# An antibody Fv against holo-[acyl-carrier-protein] synthase

The target was holo-[acyl-carrier-protein] synthase from a Clostridiales bacterium, an enzyme that attaches the phosphopantetheine arm to acyl carrier protein.

Target sequence: MRVGIDAVEIERIEKLYKKEGHNFLNRVFTKKEKEILIELEKVNSKQLYSKIAGKYAVKEAVYKALGDGIPYNRIETLNYNDGKPYVKIYSNDNIEIDKYDINVSITHDKVSAIAIVIIEERG

Starting Fv, with heavy and light variable domains: VH: EVKLDETGGGLVQPGRPMKLSCVASGFTRPLRQVNWVRQSPEKGLEWVAQIWNEDYDYETYYSDSVKGRFTISRDDSKSSVYLQMNNLRAEDMGIYYCTSNYNGGNYWGQGTLVTVSA VL: DVVMTQTPLSLPVSLGDQASISCRSSQSLQYGNNQNALHWYLQKPGQSPKLLIYKASKRFSGVPDRFSGSGSGTDFTLKISRVEAEDLGVYFCSQTLGVEQTFGGGTKLEIK

The predicted pose of the binder on its target:
């Protein structure tokens, strides 16, 4: 069992996004993640930066749990209809990743998004 | 035993269709991702198409050389992946492999030969 | 499109020789923390390709330690320290950086 945890400050995400704009999204997020974030931006959602911070925290937590890098725009966090997050890995270098179950939880406070990732071999 | 088996190859006239099948046996769950790769003396190994499983919304991707003519699909109840090839050209000739990764393994079938001849 | 160029096209050797095969990519294959999306396959006559080395330098399960991969970015090398008869065949490099996989043209390892 491997575990990764990361906390991402929402204000730092806001500053970064305002500085880099969609270049940041293209570098860090998958197509489906970008679609969700762009829709939040279009409606001026108050949740935009917390959502960015949460998805980013998951990518950091995956890196910490694996001890090696998957490009962040290949690590996708989405939600089931009941709001629970889940992770997909779009890596074509998936010889090893296919043997793992990846579980995620995300929480927020006013300052930070916090993600935990638990990676276990499928039994 | 875990294996992939391709069938459906043979001789076909230019412009005509052909459908290849890849049967996956010995796997305990649907394969996450399956690719078709073809091999010819002139071009060597060429990736053709890719399909992901239900957890990935059955997403598909195609090389530019076959886009619009070939369709990859799957039927998980039959542990099978298919390649529908329409409007075949001489440049499509070769041995077609299905390939996938599973539980730390890398699997290729033995291939099925597609010959396009007038 | 990521173009993969292998050299040489044919590599005649004597058994016991060291062999070295080069693969170049048109774009950097480096990602994450110094990982490279570059893999090596051996295809023996009458067989499908078999994975030897993945992520530039990691030996796949069951591959003898006389096989080694090295390189980063755009330039990669497969080495065989002492060629055995079972090593003869065609070697391919491939890249998986994006969705599309592309392959090198192959290097035939054959007896002089």
């Amino acid at each position: 069992m491997r575990v990764g945890i990361d906390a991402v400050e929402i204000e730092r995400i806001e500053k970064l996004y305002k500085k880099e704009g969609h270049n940041f999204l293209n570098r860090v997020f998958t197509k489906k993640e970008k679609e969700i974030l762009i829709e939040l931006e279009k409606v001026n959602s108050k949740q935009l930066y917390s959502k960015i911070a949460g998805k980013y925290a998951v990518k950091e937590a995956v890196y910490k749990a694996l001890g090696d890098g998957i490009p962040y725009n290949r690590i996708e966090t989405l939600n089931y209809n009941d709001g629970k997050p889940y992770v997909k890995i779009y890596s074509n270098d998936n010889i090893e990743i296919d043997k793992y179950d990846i579980n995620v939880s995300i929480t927020h406070d006013k300052v930070s998004a916090i993600a935990i990732v638990i990676i276990e071999e499928r039994g | 035993e875990v294996k992939l088996d391709e069938t459906g190859g043979g001789l076909v006239q230019p412009g005509r269709p052909m459908k290849l099948s890849c049967v996956a046996s010995g796997f305990t769950r649907p394969l996450r991702q399956v690719n078709w790769v073809r091999q010819s003396p002139e071009k060597g190994l060429e990736w053709v198409a890719q399909i992901w499983n239900e957890d990935y919304d059955y997403e598909t991707y195609y090389s530019d050389s076959v886009k619009g003519r070939f369709t990859i699909s799957r039927d998980d109840s039959k542990s099978s992946v298919y390649l529908q090839m329409n409007n075949l050209r001489a440049e499509d000739m070769g041995i077609y492999y299905c390939t996938s990764n599973y539980n730390g393994g890398n699997y290729w079938g033995q291939g099925t030969l597609v010959t396009v001849s007038a | 499109d990521v173009v993969m160029t292998q050299t040489p096209l044919s590599l005649p050797v004597s058994l016991g020789d060291q062999a070295s095969i080069s693969c170049r990519s048109s774009q950097s294959l480096q990602y994450g923390n110094n990982q490279n999306a570059l893999h090596w396959y051996l295809q023996k006559p009458g067989q499908s390709p078999k994975l030897l080395i993945y992520k530039a330098s990691k030996r796949f399960s069951g591959v003898p330690d006389r096989f080694s991969g090295s390189g980063s970015g755009t330039d990669f090398t497969l080495k065989i320290s002492r060629v055995e008869a079972e090593d003869l065949g065609v070697y391919f490099c491939s890249q998986t950086l994006g969705v599309e996989q592309t392959f090198g043209g192959g290097t035939k390892l054959e007896i002089k």

The site centred on target residues K88 to K99, which ran from a strand through a polar loop into a helix. Around them lay K32, R122 and a loop spanning D68 to R74. Numbering is sequential along each chain, rather than following an antibody scheme. Antibody residues are labelled heavy or light, and the rest belong to the target.

All structures and binding outcomes here were predicted by computer, and none was measured. Each mutant was built on the working design, the best up to that point, and compared with it.

## The strand and the N92 loop

Heavy Q33S with heavy Y56I was less likely to bind than the starting Fv, by the model. In CDR-H1, serine preserved the glutamine's hydrogen bond to N92. In CDR-H2, the tyrosine had lain along K88, I89 and Y90 and hydrogen-bonded to the I89 backbone. Isoleucine, shorter and without a hydroxyl, reached only K88 and Y90. That may have contributed, although light Y54 also lost its hold on E96.

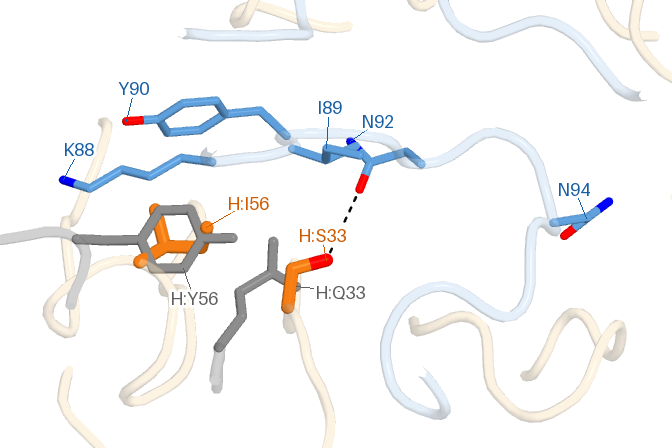
Heavy Y56I and Q33S near target K88, I89, Y90 and N92, with old side chains gray, new ones orange and target residues blue. Each close-up shows one of several predicted models, with close polar atoms joined by dashes; the text follows the consensus of the predictions, so the two can differ.

Combining heavy R29Y and heavy Y56N made predicted binding far less likely. The arginine, in CDR-H1, had formed a salt bridge with D98 and a hydrogen bond to its backbone. Tyrosine could not supply that charge, and asparagine offered less surface than the old ring at heavy 56. The model could not place this mutant reliably, so its contacts were unknown.

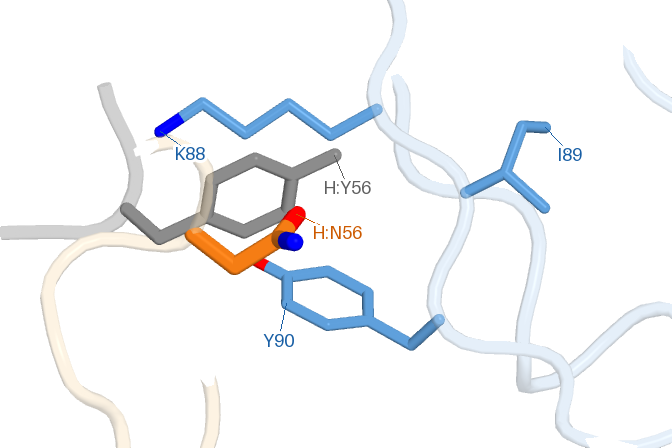
Heavy Y56N beside target K88, I89 and Y90.

The model rated heavy Y56V plus light L97I much less likely to bind. Valine lacked the tyrosine's reach and hydroxyl, while isoleucine put a branch next to a CDR-L3 backbone that had hydrogen-bonded to R74. Either might have disturbed the fit, but the complex was again too uncertain to interpret. The starting Fv remained the working design.

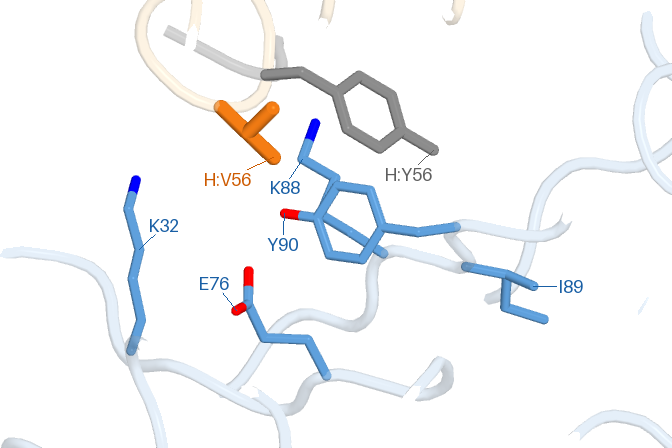
Heavy Y56V with target K88, I89 and Y90, and nearby K32 and E76.

## Around D68 and D93

A mutant carrying heavy N101G, light K55R and light G98Q was less likely to bind, according to the model. In CDR-H3, the asparagine had hydrogen-bonded to N94 and rested against I95, whereas glycine only grazed N92. In CDR-L2, the lysine had leaned on D93, but arginine formed a salt bridge with D68. The backbone hydrogen bond at light 98 moved from N92 to R74. The new charge pair apparently did not offset the losses along the central loop, and the mutations were dropped.

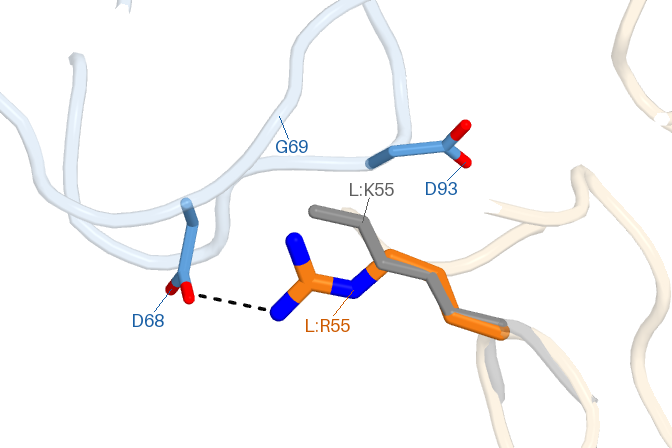
Light K55R near target D68, G69 and D93, with the old binder overlaid on the new pose.

With heavy Q33N, light A37S and light K58R, the Fv became far more likely to bind in the model. The shorter amide at heavy 33 still hydrogen-bonded to N92. Light A37, in CDR-L1, had only brushed D93, and serine added a hydroxyl that bonded to it with little extra bulk. Light K58, in CDR-L2, had hardly reached D68, and arginine formed a salt bridge there.

Both light-chain mutations thus gave an acidic residue a suitable partner, a plausible source of the gain, though no mutation was tested alone. Light Y54 lost E96 and light L97 lost its bond to R74, suggesting that neither contact was essential. This mutant became the working design.

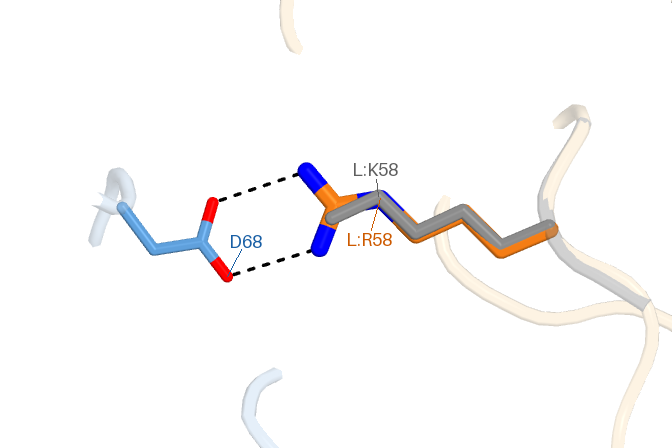
Light K58R beside target D68, with the old binder overlaid on the new pose.

Next came light Q35N and light F60L, which together were more likely to bind, by the model. The CDR-L1 glutamine had lain against G69 and hydrogen-bonded to its backbone, while asparagine only skimmed D68 and G69. In CDR-L2, replacing phenylalanine with leucine reduced the packing against I95 to a faint touch. Both positions gave up contact, so the contacts did not explain the improvement. Both mutations were carried into the working design.

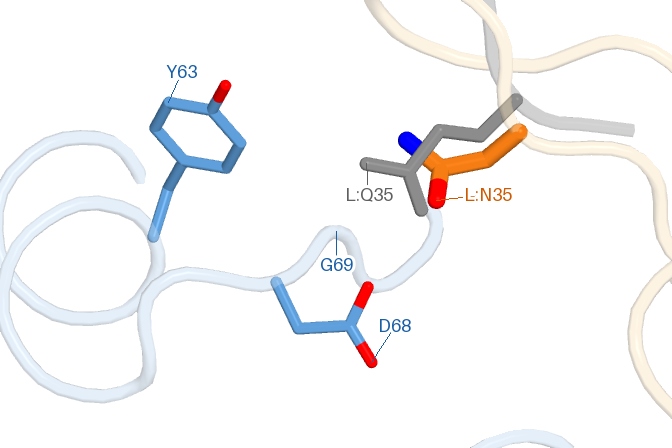
Light Q35N near target Y63, D68 and G69.

Predicted binding became less likely with heavy N35D, light R58S and light L97I. Heavy N35 had just reached N92, and aspartate made no lasting contact. Light 97 stayed at the fringe, near R74. The clearest chemical loss was at light 58, where short, neutral serine could not maintain the D68 salt bridge. Light H39 also let go of D93, and light K55 of G69, so the cost may have been spread across this patch.

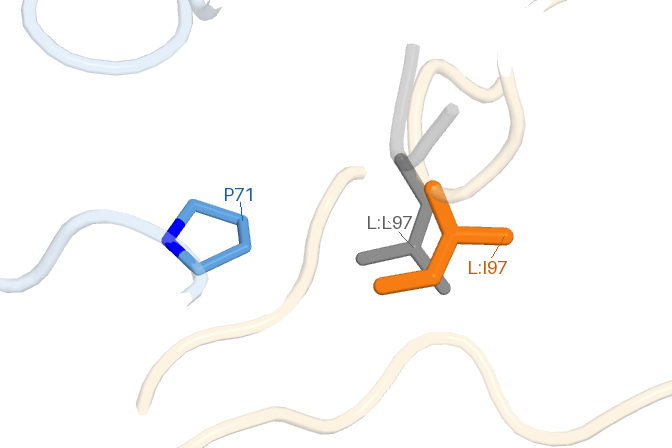
Light L97I beside target P71.

## The central loop and its flanks

Heavy N33T, heavy Y56F and light L97G gave a mutant that the model judged far less likely to bind. Threonine lost the asparagine's hydrogen bond to N92, and heavy R32 lost its bonds to S91 and N92. Phenylalanine still covered K88, I89 and Y90 but had no hydroxyl to offer the I89 backbone. Glycine removed a side chain only loosely engaged with P71 and R74. The result suggested that ring packing could not stand in for the polar contacts, though added flexibility at light 97 might also have mattered.

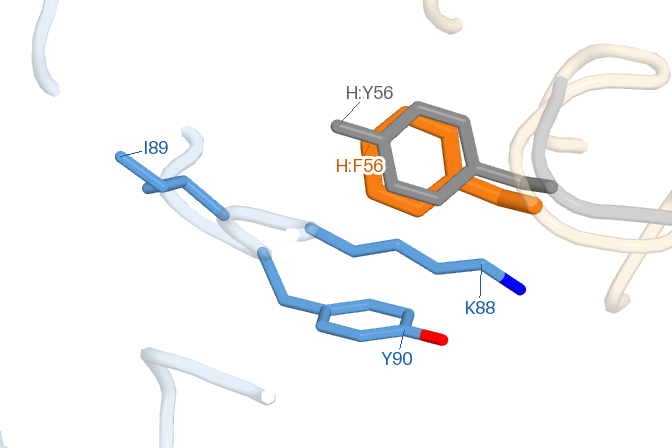
Heavy Y56F alongside target K88, I89 and Y90.

For heavy R29N with light Y31D, the model's verdict was much less likely to bind. Asparagine lost the arginine's grip on D98 and found no stable replacement. Light Y31, in CDR-L1, had spread over G69, I70 and P71 while hydrogen-bonding to D93. Aspartate retained only the P71 contact and brought a negative charge close to D93. One acidic target residue had lost its partner and another faced likely repulsion.

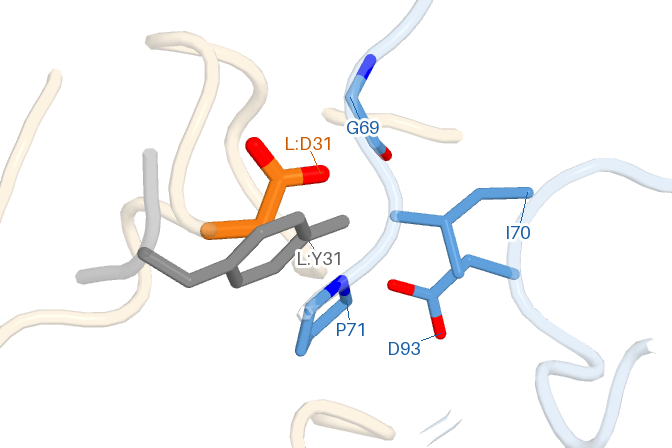
Light Y31D near target G69, I70, P71 and D93.

Heavy N101Y paired with light L97N also proved far less likely to bind, by the model. In the working design, heavy N101 hydrogen-bonded to the N92 backbone and sat against I95. Tyrosine touched both but lost the bond. Light N97 gained a backbone bond to R74, yet heavy R32 lost its bond to N92, and light Y31 and S37 lost theirs to D93. The larger ring may have unsettled the loop's hydrogen-bond network.

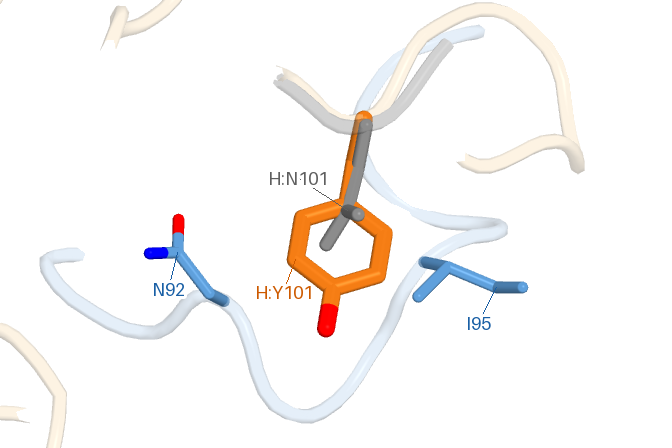
Heavy N101Y beside target N92 and I95.

Light N35Q, S37H and R58K together left the Fv much less likely to bind in the model. Two of these restored starting residues: glutamine lay against D68 and G69, and lysine kept the D68 salt bridge. Histidine preserved the hydrogen bond to D93 and added packing against it and P71. Those contacts looked favorable, but heavy R32 abandoned I89, S91 and N92 for the backbone of I97 and Y100, close to positively charged R122. Extra bulk on the light side may have shifted the fit on the heavy side.

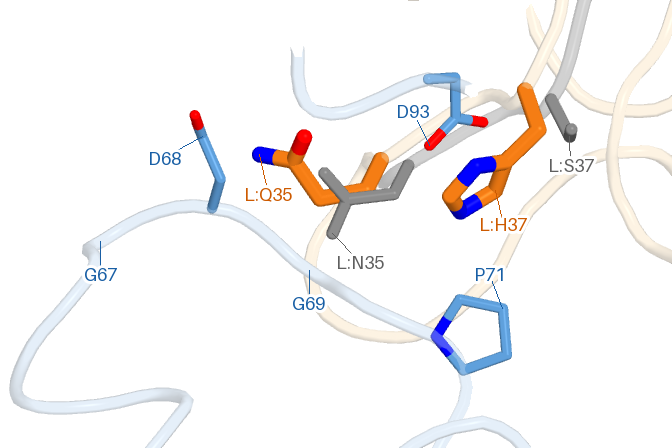
Light S37H and N35Q near target D68, G69, P71 and D93.

When heavy Y56I was combined with heavy N101D, modelled binding was far less likely. Isoleucine again missed I89. Aspartate, despite matching asparagine in size, gave up the N92 backbone bond and engaged N94 and I95. Heavy R32 and N33 also lost their bonds to N92. A carboxylate cannot donate a hydrogen bond as an amide does, which might explain the rearrangement.

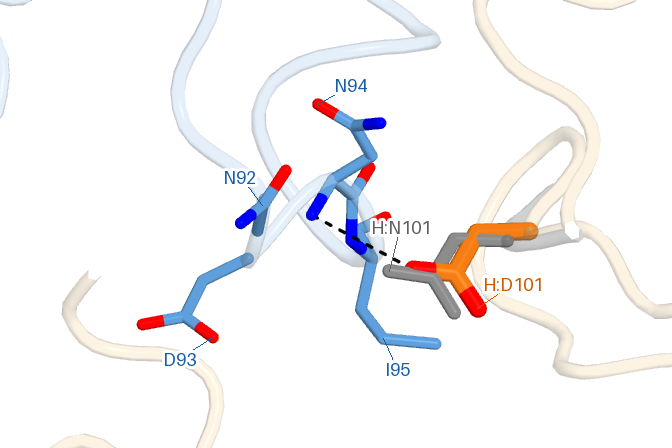
Heavy N101D beside target N92, D93, N94 and I95.

The model found heavy G105N with light S37A much less likely to bind. Heavy 105, in CDR-H3, only brushed I95 with either residue. Alanine at light 37 still touched D93 but could not hydrogen-bond to it. Light T96 lost its D93 bond too, and heavy R32 and N101 lost theirs to N92. This supported a role for the serine hydroxyl, although replacing a glycine could also have strained CDR-H3. The working design stayed unchanged.

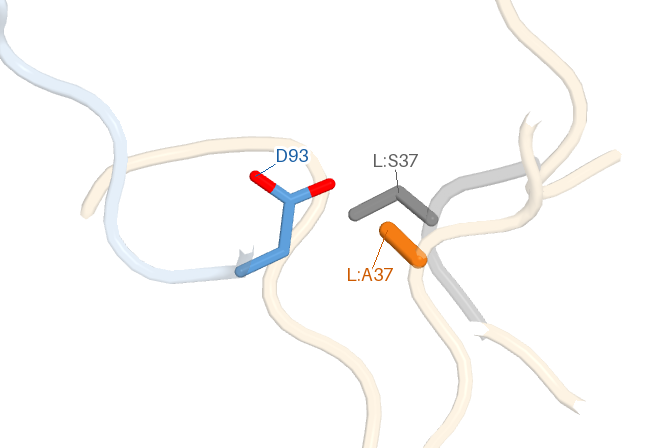
Light S37A beside target D93.

## The lysines beside Y90

Heavy E59Y and light N35I made binding far less likely, by the model. The CDR-H2 glutamate had formed a salt bridge with K32 while resting against Y90 and hydrogen-bonding to it. Tyrosine touched both and hydrogen-bonded to K32, but the charge pairing and the Y90 bond were gone. Isoleucine at light 35 turned a faint contact with G69 into firmer packing. The added nonpolar surface seemed a poor exchange for the glutamate's interactions.

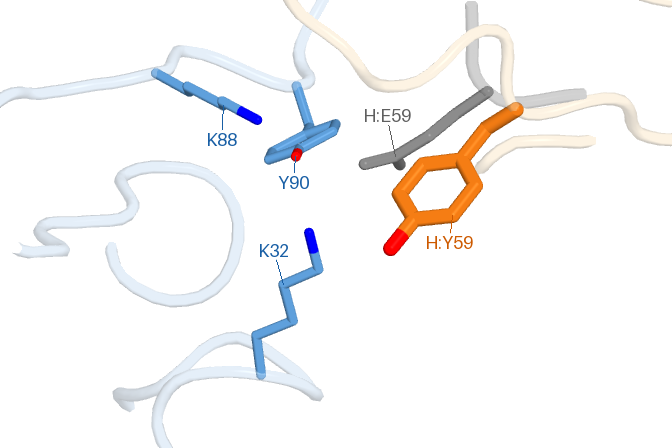
Heavy E59Y near target K32, K88 and Y90.

A mutant with heavy D57G, heavy Y102S and light L97D came out much less likely to bind in the prediction. Glycine removed the CDR-H2 salt bridge to K88. Heavy 102 remained marginal, near D98, and light D97 bonded to R74 through its backbone without forming a salt bridge. Heavy R29 also lost its bonds to D98. Losing charge pairs at both ends of the central stretch was a plausible cause.

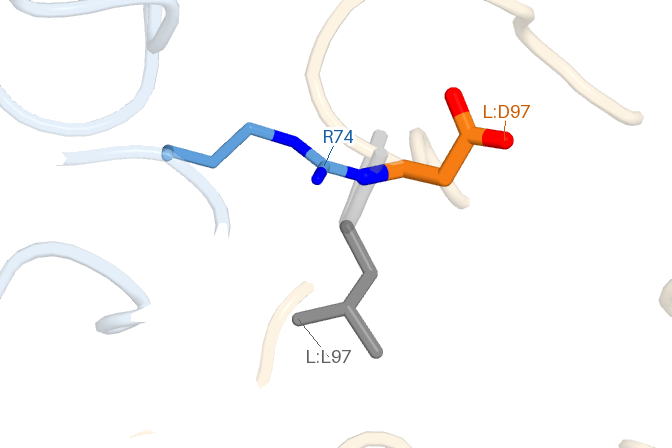
Light L97D beside target R74, with the old binder overlaid on the new pose.

Heavy E59L with heavy N101M was less likely to bind, by the model. Leucine stayed against Y90 and methionine against I95, but the K32 salt bridge and the hydrogen bonds to Y90 and the N92 backbone disappeared. Both side chains preserved packing while shedding polar contacts, which probably accounted for the decline. The mutations were not kept.

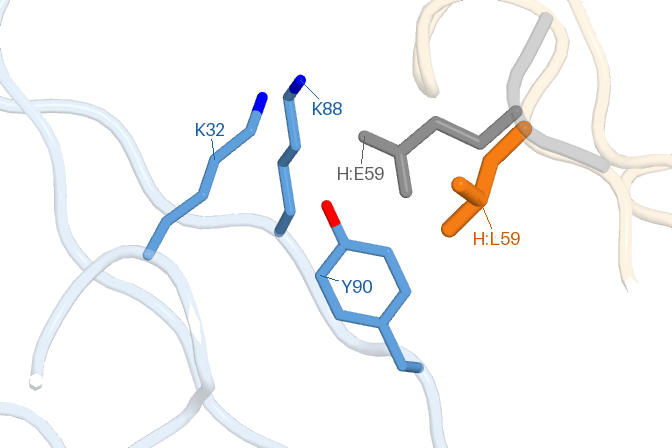
Heavy E59L near target K32, K88 and Y90.

## The whole interface

The best design carried heavy Q33N and light Q35N, A37S, K58R and F60L. By the model, it was far more likely to bind than the starting Fv, and its interface was predicted with confidence.

Final sequence: VH: EVKLDETGGGLVQPGRPMKLSCVASGFTRPLRNVNWVRQSPEKGLEWVAQIWNEDYDYETYYSDSVKGRFTISRDDSKSSVYLQMNNLRAEDMGIYYCTSNYNGGNYWGQGTLVTVSA VL: DVVMTQTPLSLPVSLGDQASISCRSSQSLQYGNNNNSLHWYLQKPGQSPKLLIYKASRRLSGVPDRFSGSGSGTDFTLKISRVEAEDLGVYFCSQTLGVEQTFGGGTKLEIK

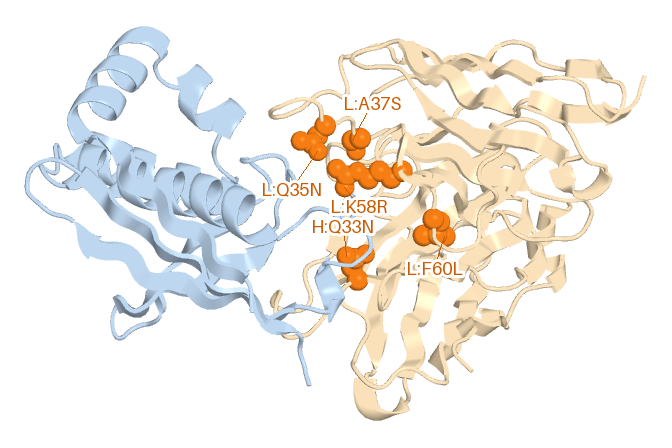
The final complex, with the target pale blue, the binder pale orange and side chains that differ from the start as orange spheres.

Because mutations always came in groups, preferences at single positions remained inferences. At the centre, the predictions favored compact, neutral hydrogen-bonding residues: asparagine at heavy 33 and 101 for N92, and serine at light 37 for D93, supported by heavy R32 and light T96. On the flanks they favored tyrosine at heavy 56 and light 31, each combining broad packing with a hydrogen bond. Around the rim they favored complementary charges, with heavy D57 facing K88, heavy E59 facing K32, heavy R29 facing D98, and light K55 and R58 facing D68.

The predictions argued against an acid beside D93, bulky side chains at light 37 or heavy 101, and trading polar partners for nonpolar surface. Light 97 was best left as leucine, despite its slight contact, and smaller residues at light 35 and 60 were preferred together for reasons the contacts did not reveal. Overall, the model favored a binder that kept the hydrogen bonds around N92 and D93 intact and paired the charges on either side.